The target is an EthD domain-containing protein from the Terrabacteria group, and the sequence used here may be a single domain of it. The site is mostly helical, offering hydrophobic side chains, small alanines and charged groups, with small contributions from strands and a loop.

Target sequence: MTVRFVAVYETPADPAAFDRHYREVHVPLARRLPGLRRYTLGQGAAAVRGEPYHLVAELDWDSMAELRAAFESPEGRATAADAGRLAELAPVRSMVLTLTDPD

The binder is a 126-residue nanobody that reaches the site with its three complementarity-determining loops, CDR1, CDR2 and CDR3.

Starting design: QVQLQESGGGLVQAGGSLRLSCAASGNTFNILTNGWYRQAPGKERELVASIFFIGFTDYADSVKGRFTISRDNAKNTVYLQMNSLKPEDTAVYYCAADVYTPGSTKTSSRGNFDYWGQGTQVTVSS

Predicted structure:
Amino acid sequence: MTVRFVAVYETPADPAAFDRHYREVHVPLARRLPGLRRYTLGQGAAAVRGEPYHLVAELDWDSMAELRAAFESPEGRATAADAGRLAELAPVRSMVLTLTDPD
Amino acid sequence: QVQLQESGGGLVQAGGSLRLSCAASGNTFNILTNGWYRQAPGKERELVASIFFIGFTDYADSVKGRFTISRDNAKNTVYLQMNSLKPEDTAVYYCAADVYTPGSTKTSSRGNFDYWGQGTQVTVSS
């Protein structure tokens, strides 16, 4: 069953600097995560309701065990450390979801 | 680069509860796993509980259902809530951290911690 790591970033104090670091440093690290099935970025979101967000990152694995193994790997350790630096640049909430069909 | 300080130890009656705290300072955003170890006199240090940065927790079988590890990232503090304490839980409890080092091929598997606190004594009387 697909599991998804989601990171939701609020507006950074310096959006250009955040975007540059994310694309030039974070994305290359995250692309190396073992077992990563899909990696998408939602940018420029217009708020339908509630607050707008600056960036929404979604990363998918085929199981919770594979997601855990990815983050325990050397590649996952490097990605997690850089996520800590990103959190200094913009407020973030992150979560792990199990995806299901509503039926 | 990371300093860990435990607090909250003490004397408690069997069946009682105690909460240990571990405050981290320094370069804390590189902490990937926090753990609690304990060492009783004449015994080897054993892993009690660990919490991975994305929320996965692991516990020693002897404490499952009684102890809970948690983390407050805003305070850079990790907690060990210890309920239903037994005399066998008497030990010095150590906080530990696994910290990312650039270029390392290390994994975040259990028992591989780089930084340690000074320890706090927990004594459970019968």
């Amino acid at each position: 069953m697909t599991v998804r790591f989601v990171a939701v970033y609020e507006t950074p104090a310096d959006p250009a600097a955040f975007d540059r670091h994310y694309r030039e440093v974070h994305v290359p690290l995250a692309r190396r995560l073992p077992g990563l099935r899909r990696y998408t970025l939602g940018q420029g979101a217009a708020a339908v309701r509630g607050e707008p967000y600056h960036l929404v990152a979604e990363l998918d694995w085929d199981s919770m065990a594979e997601l855990r193994a990815a983050f325990e790997s050397p590649e996952g350790r490097a990605t997690a450390a850089d996520a800590g630096r990103l959190a200094e640049l913009a407020p973030v909430r992150s979560m792990v979801l199990t995806l299901t069909d509503p039926d | 680069q990371v300093q860990l300080q435990e607090s909250g130890g003490g004397l408690v009656q069997a069946g009682g509860s105690l909460r240990l705290s571990c405050a981290a300072s320094g370069n804390t955003f590189n902490i990937l796993t926090n753990g609690w170890y304990r060492q009783a006199p004449g015994k080897e240090r054993e892993l009690v509980a660990s919490i991975f940065f994305i929320g996965f927790t692991d516990y020693a079988d002897s404490v499952k259902g009684r102890f809970t590890i948690s983390r407050d990232n805003a305070k850079n503090t990790v907690y060990l809530q210890m309920n239903s304490l037994k005399p066998e839980d008497t030990a010095v409890y150590y906080c530990a951290a696994d910290v990312y080092t650039p270029g390392s091929t290390k994994t975040s598997s259990r028992g591989n911690f780089d930084y340690w606190g000074q320890g706090t004594q927990v004594t459970v009387s019968s």

Residues are numbered sequentially along each chain, not by an antibody scheme. Every structure and every verdict on binding comes from computed predictions of the interface, not from measurement. All substitutions are in the binder, and each trial modifies the running best, initially the starting design.

## Trial 1: Leu32→Gln

Leu32 in CDR1 rests against target Arg77 and Ala80. With glutamine there, the design is predicted to bind more weakly and is set aside. Gln32 reaches only Arg77, while binder Thr107 gains contact with target Glu72. A polar amide probably suits this spot less well than a hydrocarbon side chain.

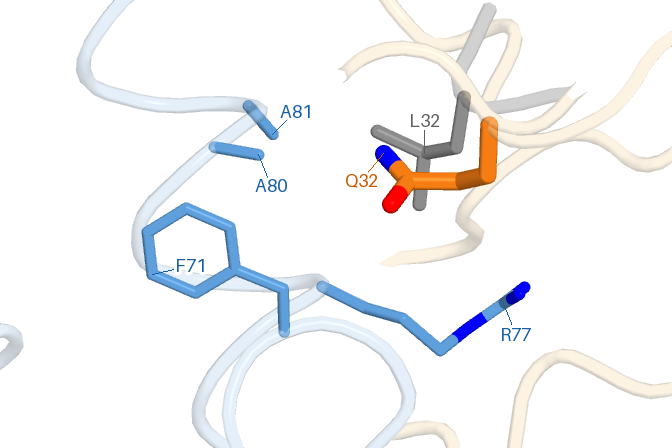
Leu32→Gln near target Arg77 and Ala80, with the old side chain gray, the new one orange and target residues blue. Only one of the repeated predictions is pictured each time, with dashes for its possible hydrogen bonds; the text counts only contacts that most of the models share.

## Trial 2: Phe29→Tyr, Leu32→Ile, Phe53→Trp

In CDR1, Phe29 touches target Gly84, and Leu32 touches Arg77 and Ala80. In CDR2, Phe53 lies against target Phe71 and Ala80. The variant is predicted to bind more tightly and becomes the running best.

Tyr29 extends its contact to target Arg85 and Glu88, Ile32 keeps only Arg77, and Trp53 adds target Phe5. Broader coverage may help, but the gain cannot be assigned to any one substitution.

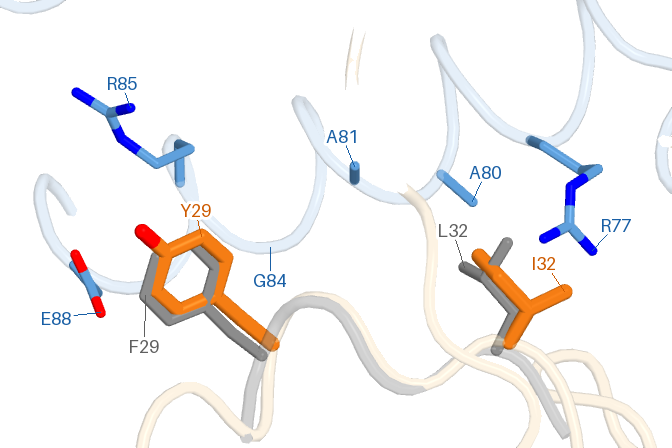
Phe29→Tyr and Leu32→Ile beside target Arg77, Ala80, Gly84, Arg85 and Glu88.

## Trial 3: Asp58→Glu, Asp98→Phe, Thr105→Lys

Asp58 in CDR2 forms a salt bridge with target Arg68, and Asp98 in CDR3 forms one with Arg77. Thr105 only grazes target Pro74. Predicted binding is far weaker, and the substitutions are dropped.

No reliable bound arrangement emerges. Removing an acid and adding a lysine near an arginine-bearing surface is a plausible cause, although even the conservative change at 58 could disturb a salt bridge.

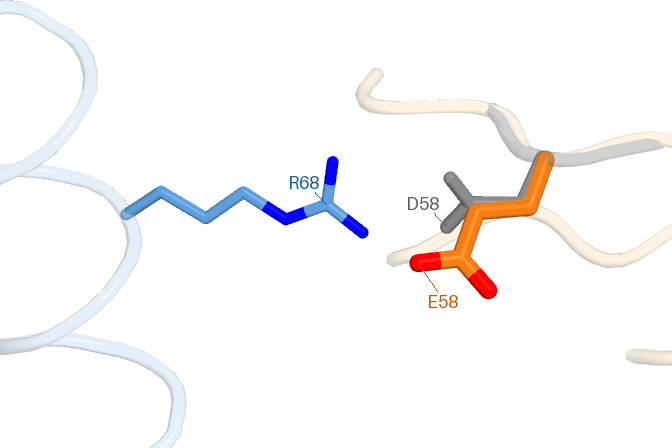
Asp58→Glu near target Arg68, with the variant laid onto the earlier design's pose.

## Trial 4: Phe56→His

Phe56 in CDR2 lies across target Met64, Leu67 and Arg68. The histidine variant is predicted to bind more weakly, so phenylalanine stays.

His56 touches and hydrogen-bonds to Arg68 but leaves Met64 and Leu67, while binder Thr107 picks up target Pro74. The new hydrogen bond apparently does not repay the lost hydrophobic contact.

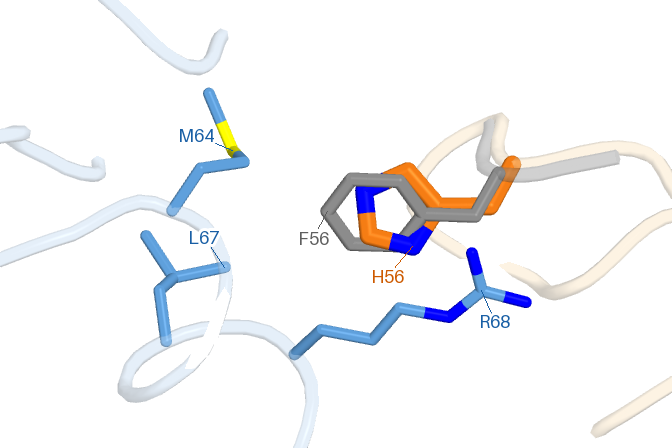
Phe56→His beside target Met64, Leu67 and Arg68.

## Trial 5: Asp58→Asn, Val99→Ser, Tyr100→Asp

Asp58 pairs with target Arg68. In CDR3, the backbone of Val99 hydrogen-bonds to target Arg77, and Tyr100 covers Arg77, Ala78 and Ala81. This combination is predicted to bind far more weakly and is discarded.

The binder cannot be placed with confidence. Asparagine lacks the charge for a salt bridge and aspartate lacks tyrosine's broad ring, so either loss could contribute.

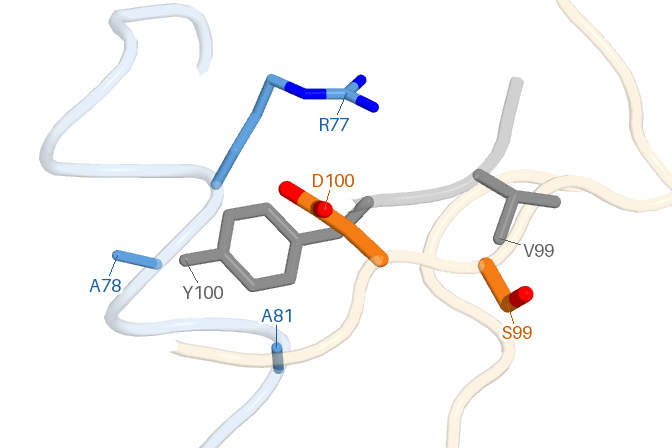
Tyr100→Asp and Val99→Ser with target Arg77, Ala78 and Ala81.

## Trial 6: Asp58→His, Tyr100→Thr, Ser108→Gly

Asp58 bridges to target Arg68, and Tyr100 covers Arg77, Ala78 and Ala81. Ser108 in CDR3 touches target Glu72, shares a backbone hydrogen bond with it, and also hydrogen-bonds to Arg77. The prediction is for weaker binding, and the running best stands.

His58 has no lasting partner. Thr100 touches Ala80 and Ala81 and bonds to the Arg77 backbone, while Gly108 keeps only the backbone bond to Glu72. Binder Val99 loses its bond to Arg77, and Tyr29 trades target Arg85 for Ala87. New contacts from binder Thr107 to Pro74 and Ser109 to Glu72 seem not to offset the looser hold on the arginines.

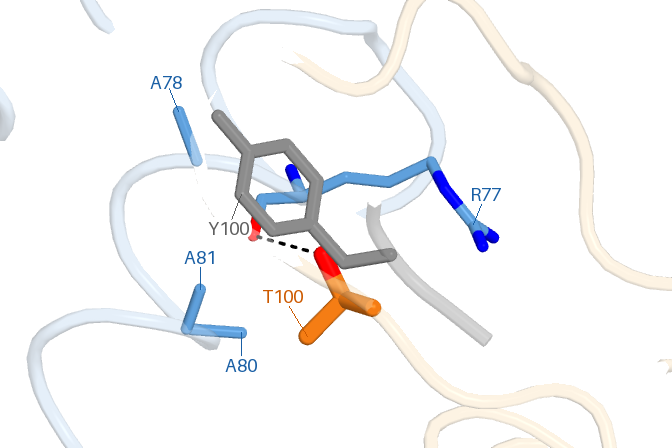
Tyr100→Thr beside target Arg77, Ala78, Ala80 and Ala81.

## Trial 7: Trp53→Met

Trp53 contacts target Phe5, Phe71 and Ala80. Methionine gives a design predicted to bind more weakly, and it is not kept. Met53 retains only Ala80. Its flexible chain may be costly to hold in place, but the contacts alone do not establish the cause.

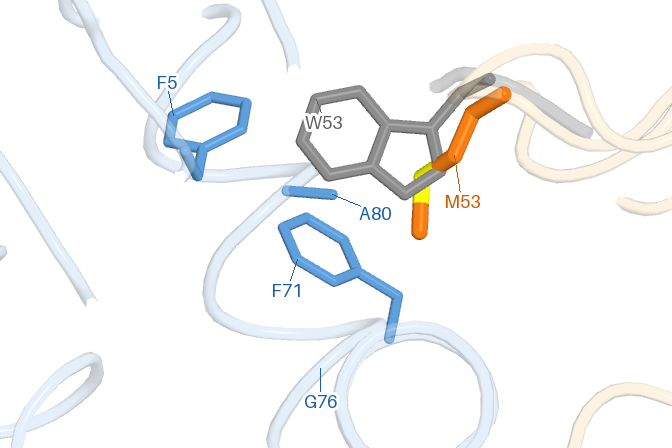
Trp53→Met near target Phe5, Phe71 and Ala80.

## Trial 8: Tyr29→Ser, Tyr100→Arg, Ser108→Ala

Tyr29 lies along target Gly84, Arg85 and Glu88, Tyr100 covers Arg77 and the nearby alanines, and Ser108 bonds to Glu72 and Arg77. The variant is predicted to bind far more weakly, leaving the running best unchanged.

Its position on the target is uncertain. Both rings and the serine hydroxyl are gone, and Arg100 would bring positive charge toward target Arg77. Any of these could be responsible.

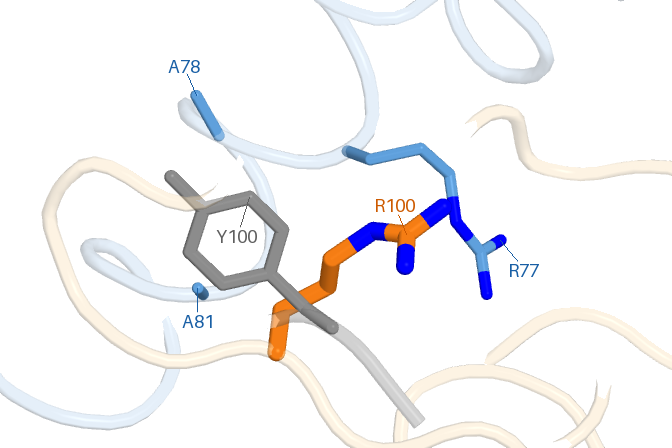
Tyr100→Arg with target Arg77, Ala78 and Ala81.

## Trial 9: Phe56→Tyr, Tyr100→Thr, Thr107→Glu

Phe56 covers target Met64, Leu67 and Arg68, and Tyr100 covers Arg77, Ala78 and Ala81. Thr107 in CDR3 brushes target Glu72, Pro74 and Arg77. Far weaker binding is predicted, and none of these changes is carried forward.

The model offers no trustworthy complex. Thr100 still allowed one in trial 6, so the other substitutions may contribute, perhaps by putting a hydroxyl on a hydrophobic patch or an acid near target Glu72.

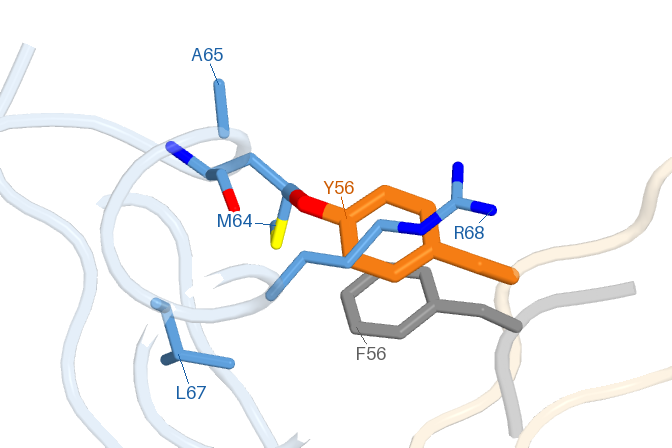
Phe56→Tyr with target Met64, Leu67 and Arg68.

## Trial 10: Ser104→Asp

Ser104 in CDR3 makes only glancing contact with target Pro74. With aspartate, the design is predicted to bind more tightly and takes over as the running best.

Asp104 forms a salt bridge with target Arg77, and binder Thr107 settles against Glu72. The gain likely comes from giving a nearly idle position a charge that complements the arginine, which also has binder Lys106 close by.

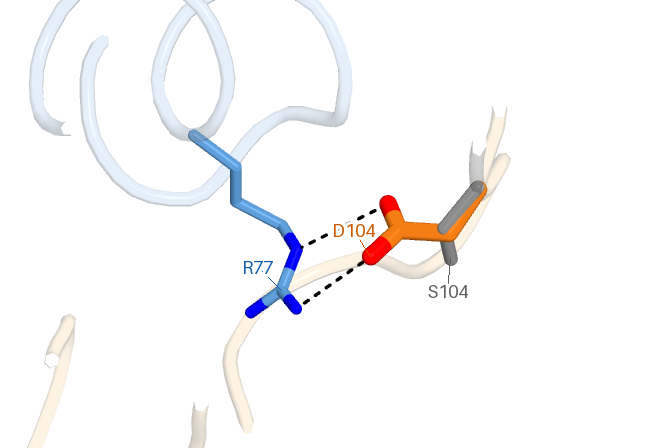
Ser104→Asp beside target Arg77.

## Trial 11: Ile32→Leu

Ile32 leans on target Arg77. Restoring the original leucine leaves predicted binding about the same, so isoleucine remains. Leu32 makes the same contact, suggesting that nonpolar character matters more here than branching, and that isoleucine contributed little to the gain in trial 2.

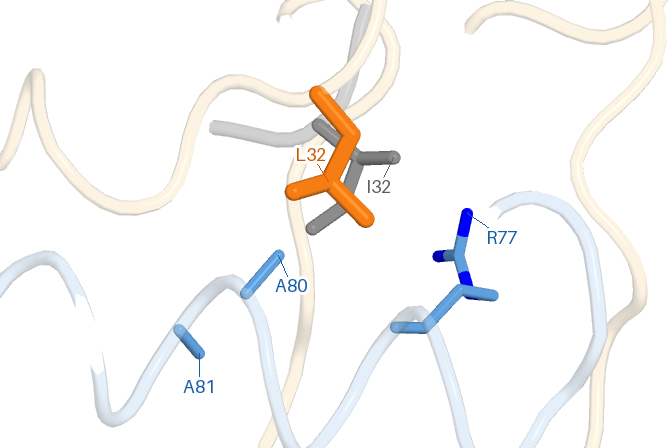
Ile32→Leu near target Arg77, Ala80 and Ala81.

## Trial 12: Ile54→Tyr

Ile54 in CDR2 sits against target Phe71. The tyrosine variant is predicted to bind more weakly and is set aside.

Tyr54 keeps Phe71 and adds a hydrogen bond to target Glu72. However, binder Phe52 loses Phe71 and binder Phe56 loses Leu67, so the larger ring probably displaces its neighbors from their hydrophobic partners.

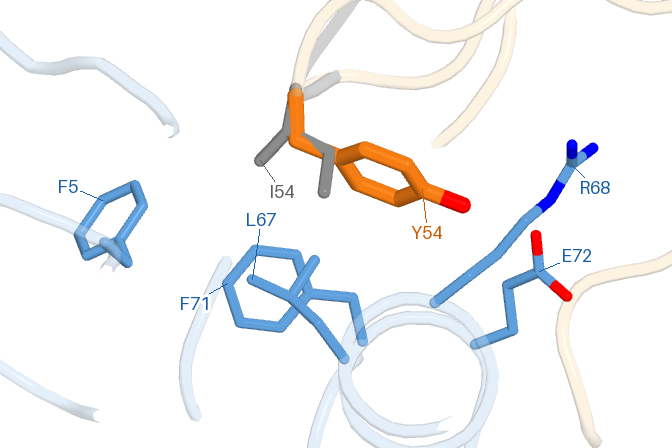
Ile54→Tyr among target Leu67, Phe71 and Glu72.

## Trial 13: Ile54→Leu

The same isoleucine, in contact with target Phe71, now becomes leucine. Predicted binding is essentially unchanged, and Ile54 is retained. Leu54 touches both Phe71 and target Phe5, while binder Thr107 loses Glu72. An aliphatic side chain of this size appears to fit in either shape.

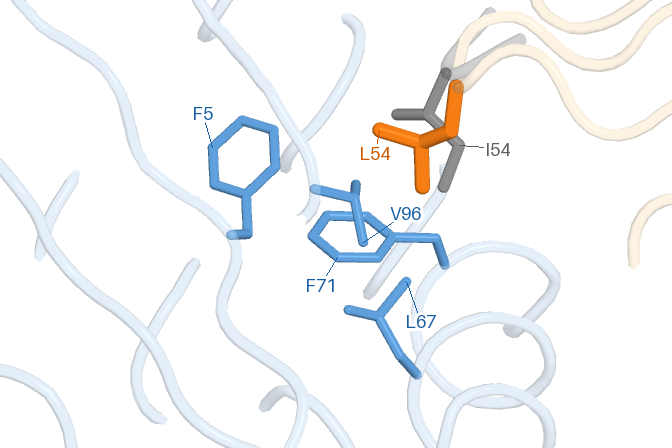
Ile54→Leu near target Phe5 and Phe71.

## Trial 14: Asp98→Thr, Tyr100→Phe, Ser108→Lys

All of these CDR3 residues engage target Arg77: Asp98 by a salt bridge, Tyr100 by direct contact and Ser108 by a hydrogen bond. Tyr100 also touches Ala78 and Ala81, and Ser108 holds Glu72. The variant is predicted to bind far more weakly and is dropped.

The binder adopts a different pose, with Phe100 against target Val3, Met64, Val96 and Leu97, and with Thr98 and Lys108 lacking stable partners. Dismantling the polar network around Arg77 probably removes what favored the earlier orientation.

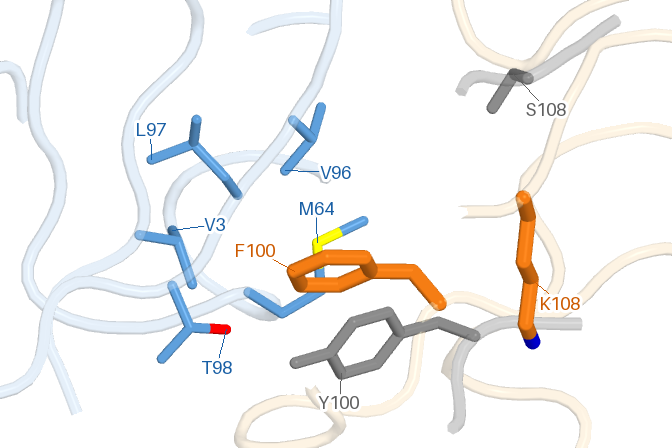
Tyr100→Phe and Ser108→Lys with target Val3, Met64, Val96 and Leu97, the old binder laid onto the new pose.

## Trial 15: Ile32→Tyr, Phe52→Leu, Ser108→His

Ile32 touches target Arg77, Phe52 in CDR2 lies against Phe71 and Glu72, and Ser108 bonds to Glu72 and Arg77. Together the substitutions are predicted to weaken binding greatly, so the running best holds.

Tyr32 touches Phe71, Glu72, Arg77 and Ala80 and bonds to the target backbone. Yet Leu52 only skims its partners, His108 keeps Glu72 but loses Arg77, and binder Thr107 leaves Glu72. The new contacts apparently cannot replace those given up.

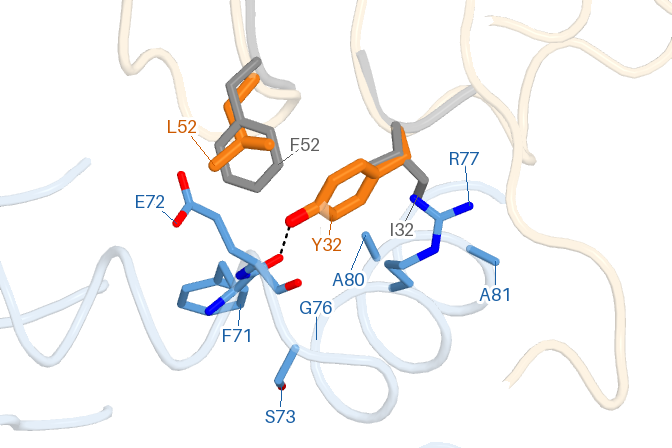
Ile32→Tyr and Phe52→Leu near target Phe71, Glu72, Arg77 and Ala80.

## Trial 16: Trp53→Val

Trp53 spans target Phe5, Phe71 and Ala80. The valine variant is predicted to bind more tightly and becomes the running best.

Val53 touches only Ala80, just as methionine did in trial 7, so the contacts do not explain their opposite outcomes. A compact, β-branched residue may hold CDR2 in a more suitable shape, although the two trials also differ at binder position 104.

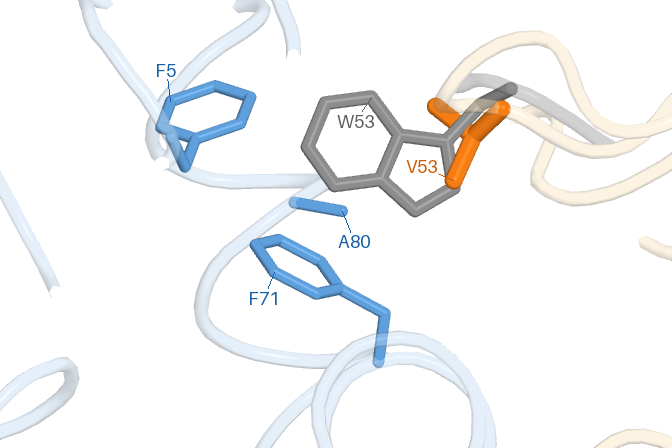
Trp53→Val near target Phe5, Phe71 and Ala80.

## Trial 17: Arg110→Lys

Arg110 in CDR3 forms a salt bridge with target Glu72 while lying near the similarly charged Arg68. Lysine makes little difference to predicted binding, and arginine stays. Lys110 has no persistent target contact, so the lost attraction and the relieved repulsion may roughly cancel.

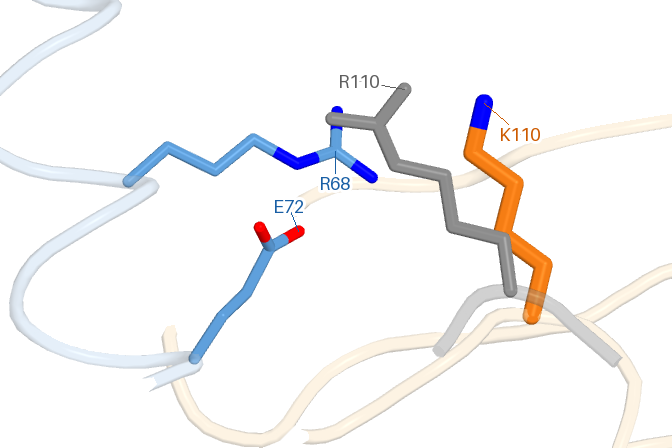
Arg110→Lys near target Arg68 and Glu72.

## Trial 18: Tyr29→Arg

Tyr29 now rests on target Gly84 and Arg85. The arginine variant is predicted to bind about as tightly and is not adopted. Arg29 keeps those contacts and forms a salt bridge with target Glu88, but its charge sits close to Arg85, which probably offsets the benefit.

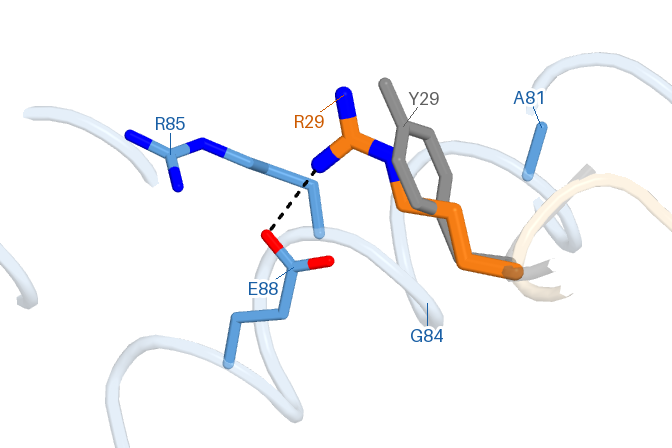
Tyr29→Arg beside target Gly84, Arg85 and Glu88.

## Trial 19: Phe52→Asn

Phe52 lies against target Phe71 and Glu72. With asparagine, the design is predicted to bind more weakly, so phenylalanine is kept.

Asn52 makes no sustained contact, and binder Arg110 moves away from both Glu72 and Arg68, although Ile32 gains target Ala81. The ring likely covers Phe71 in a way that a small polar side chain cannot.

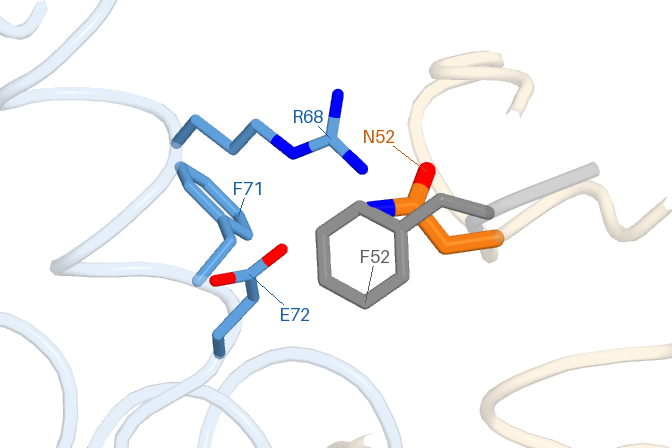
Phe52→Asn near target Arg68, Phe71 and Glu72.

## The resulting design

The overall best is the design from trial 16, which carries Phe29→Tyr, Leu32→Ile, Phe53→Val and Ser104→Asp relative to the start. It is predicted to bind far more tightly than the starting design, with a confidently modelled interface.

Final design: QVQLQESGGGLVQAGGSLRLSCAASGNTYNIITNGWYRQAPGKERELVASIFVIGFTDYADSVKGRFTISRDNAKNTVYLQMNSLKPEDTAVYYCAADVYTPGDTKTSSRGNFDYWGQGTQVTVSS

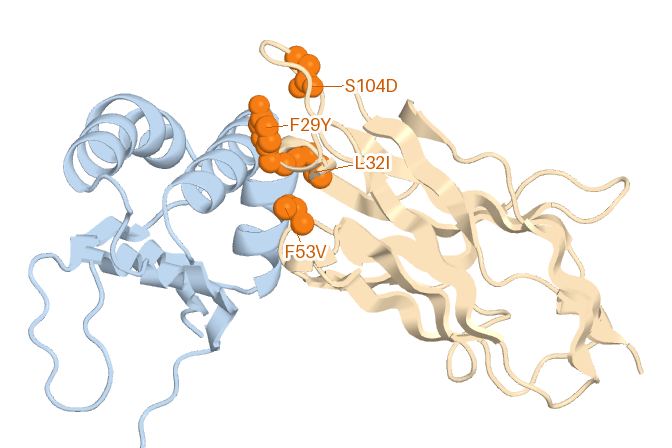
The whole final complex, with the target pale blue, the binder pale orange and side chains that differ from the start as orange spheres.

## What this target wants from a binder

The predictions favor surrounding target Arg77 with complementary groups: acids at binder positions 98 and 104, tyrosine at 100, and serine at 108, which also holds the Glu72 backbone. Binder Asp58 supplies the partner for target Arg68. Of these, only Asp104 is tested alone, so the evidence for the others comes from combined substitutions.

For the hydrophobic surface around target Met64, Leu67 and Phe71, the predictions favor phenylalanine at binder positions 52 and 56 and isoleucine or leucine at 54. Position 53 does best with valine beside target Ala80, and position 32 suits isoleucine or leucine against Arg77. There is more freedom at 29, which accepts tyrosine or arginine, and at 110, which accepts arginine or lysine.

The changes to avoid, by these predictions, are polar replacements at 32, 52 and 56, a bulky ring at 54, methionine at 53, and combinations that strip the target's arginines of their partners. An added hydrogen bond is not favored when it costs established hydrophobic contact.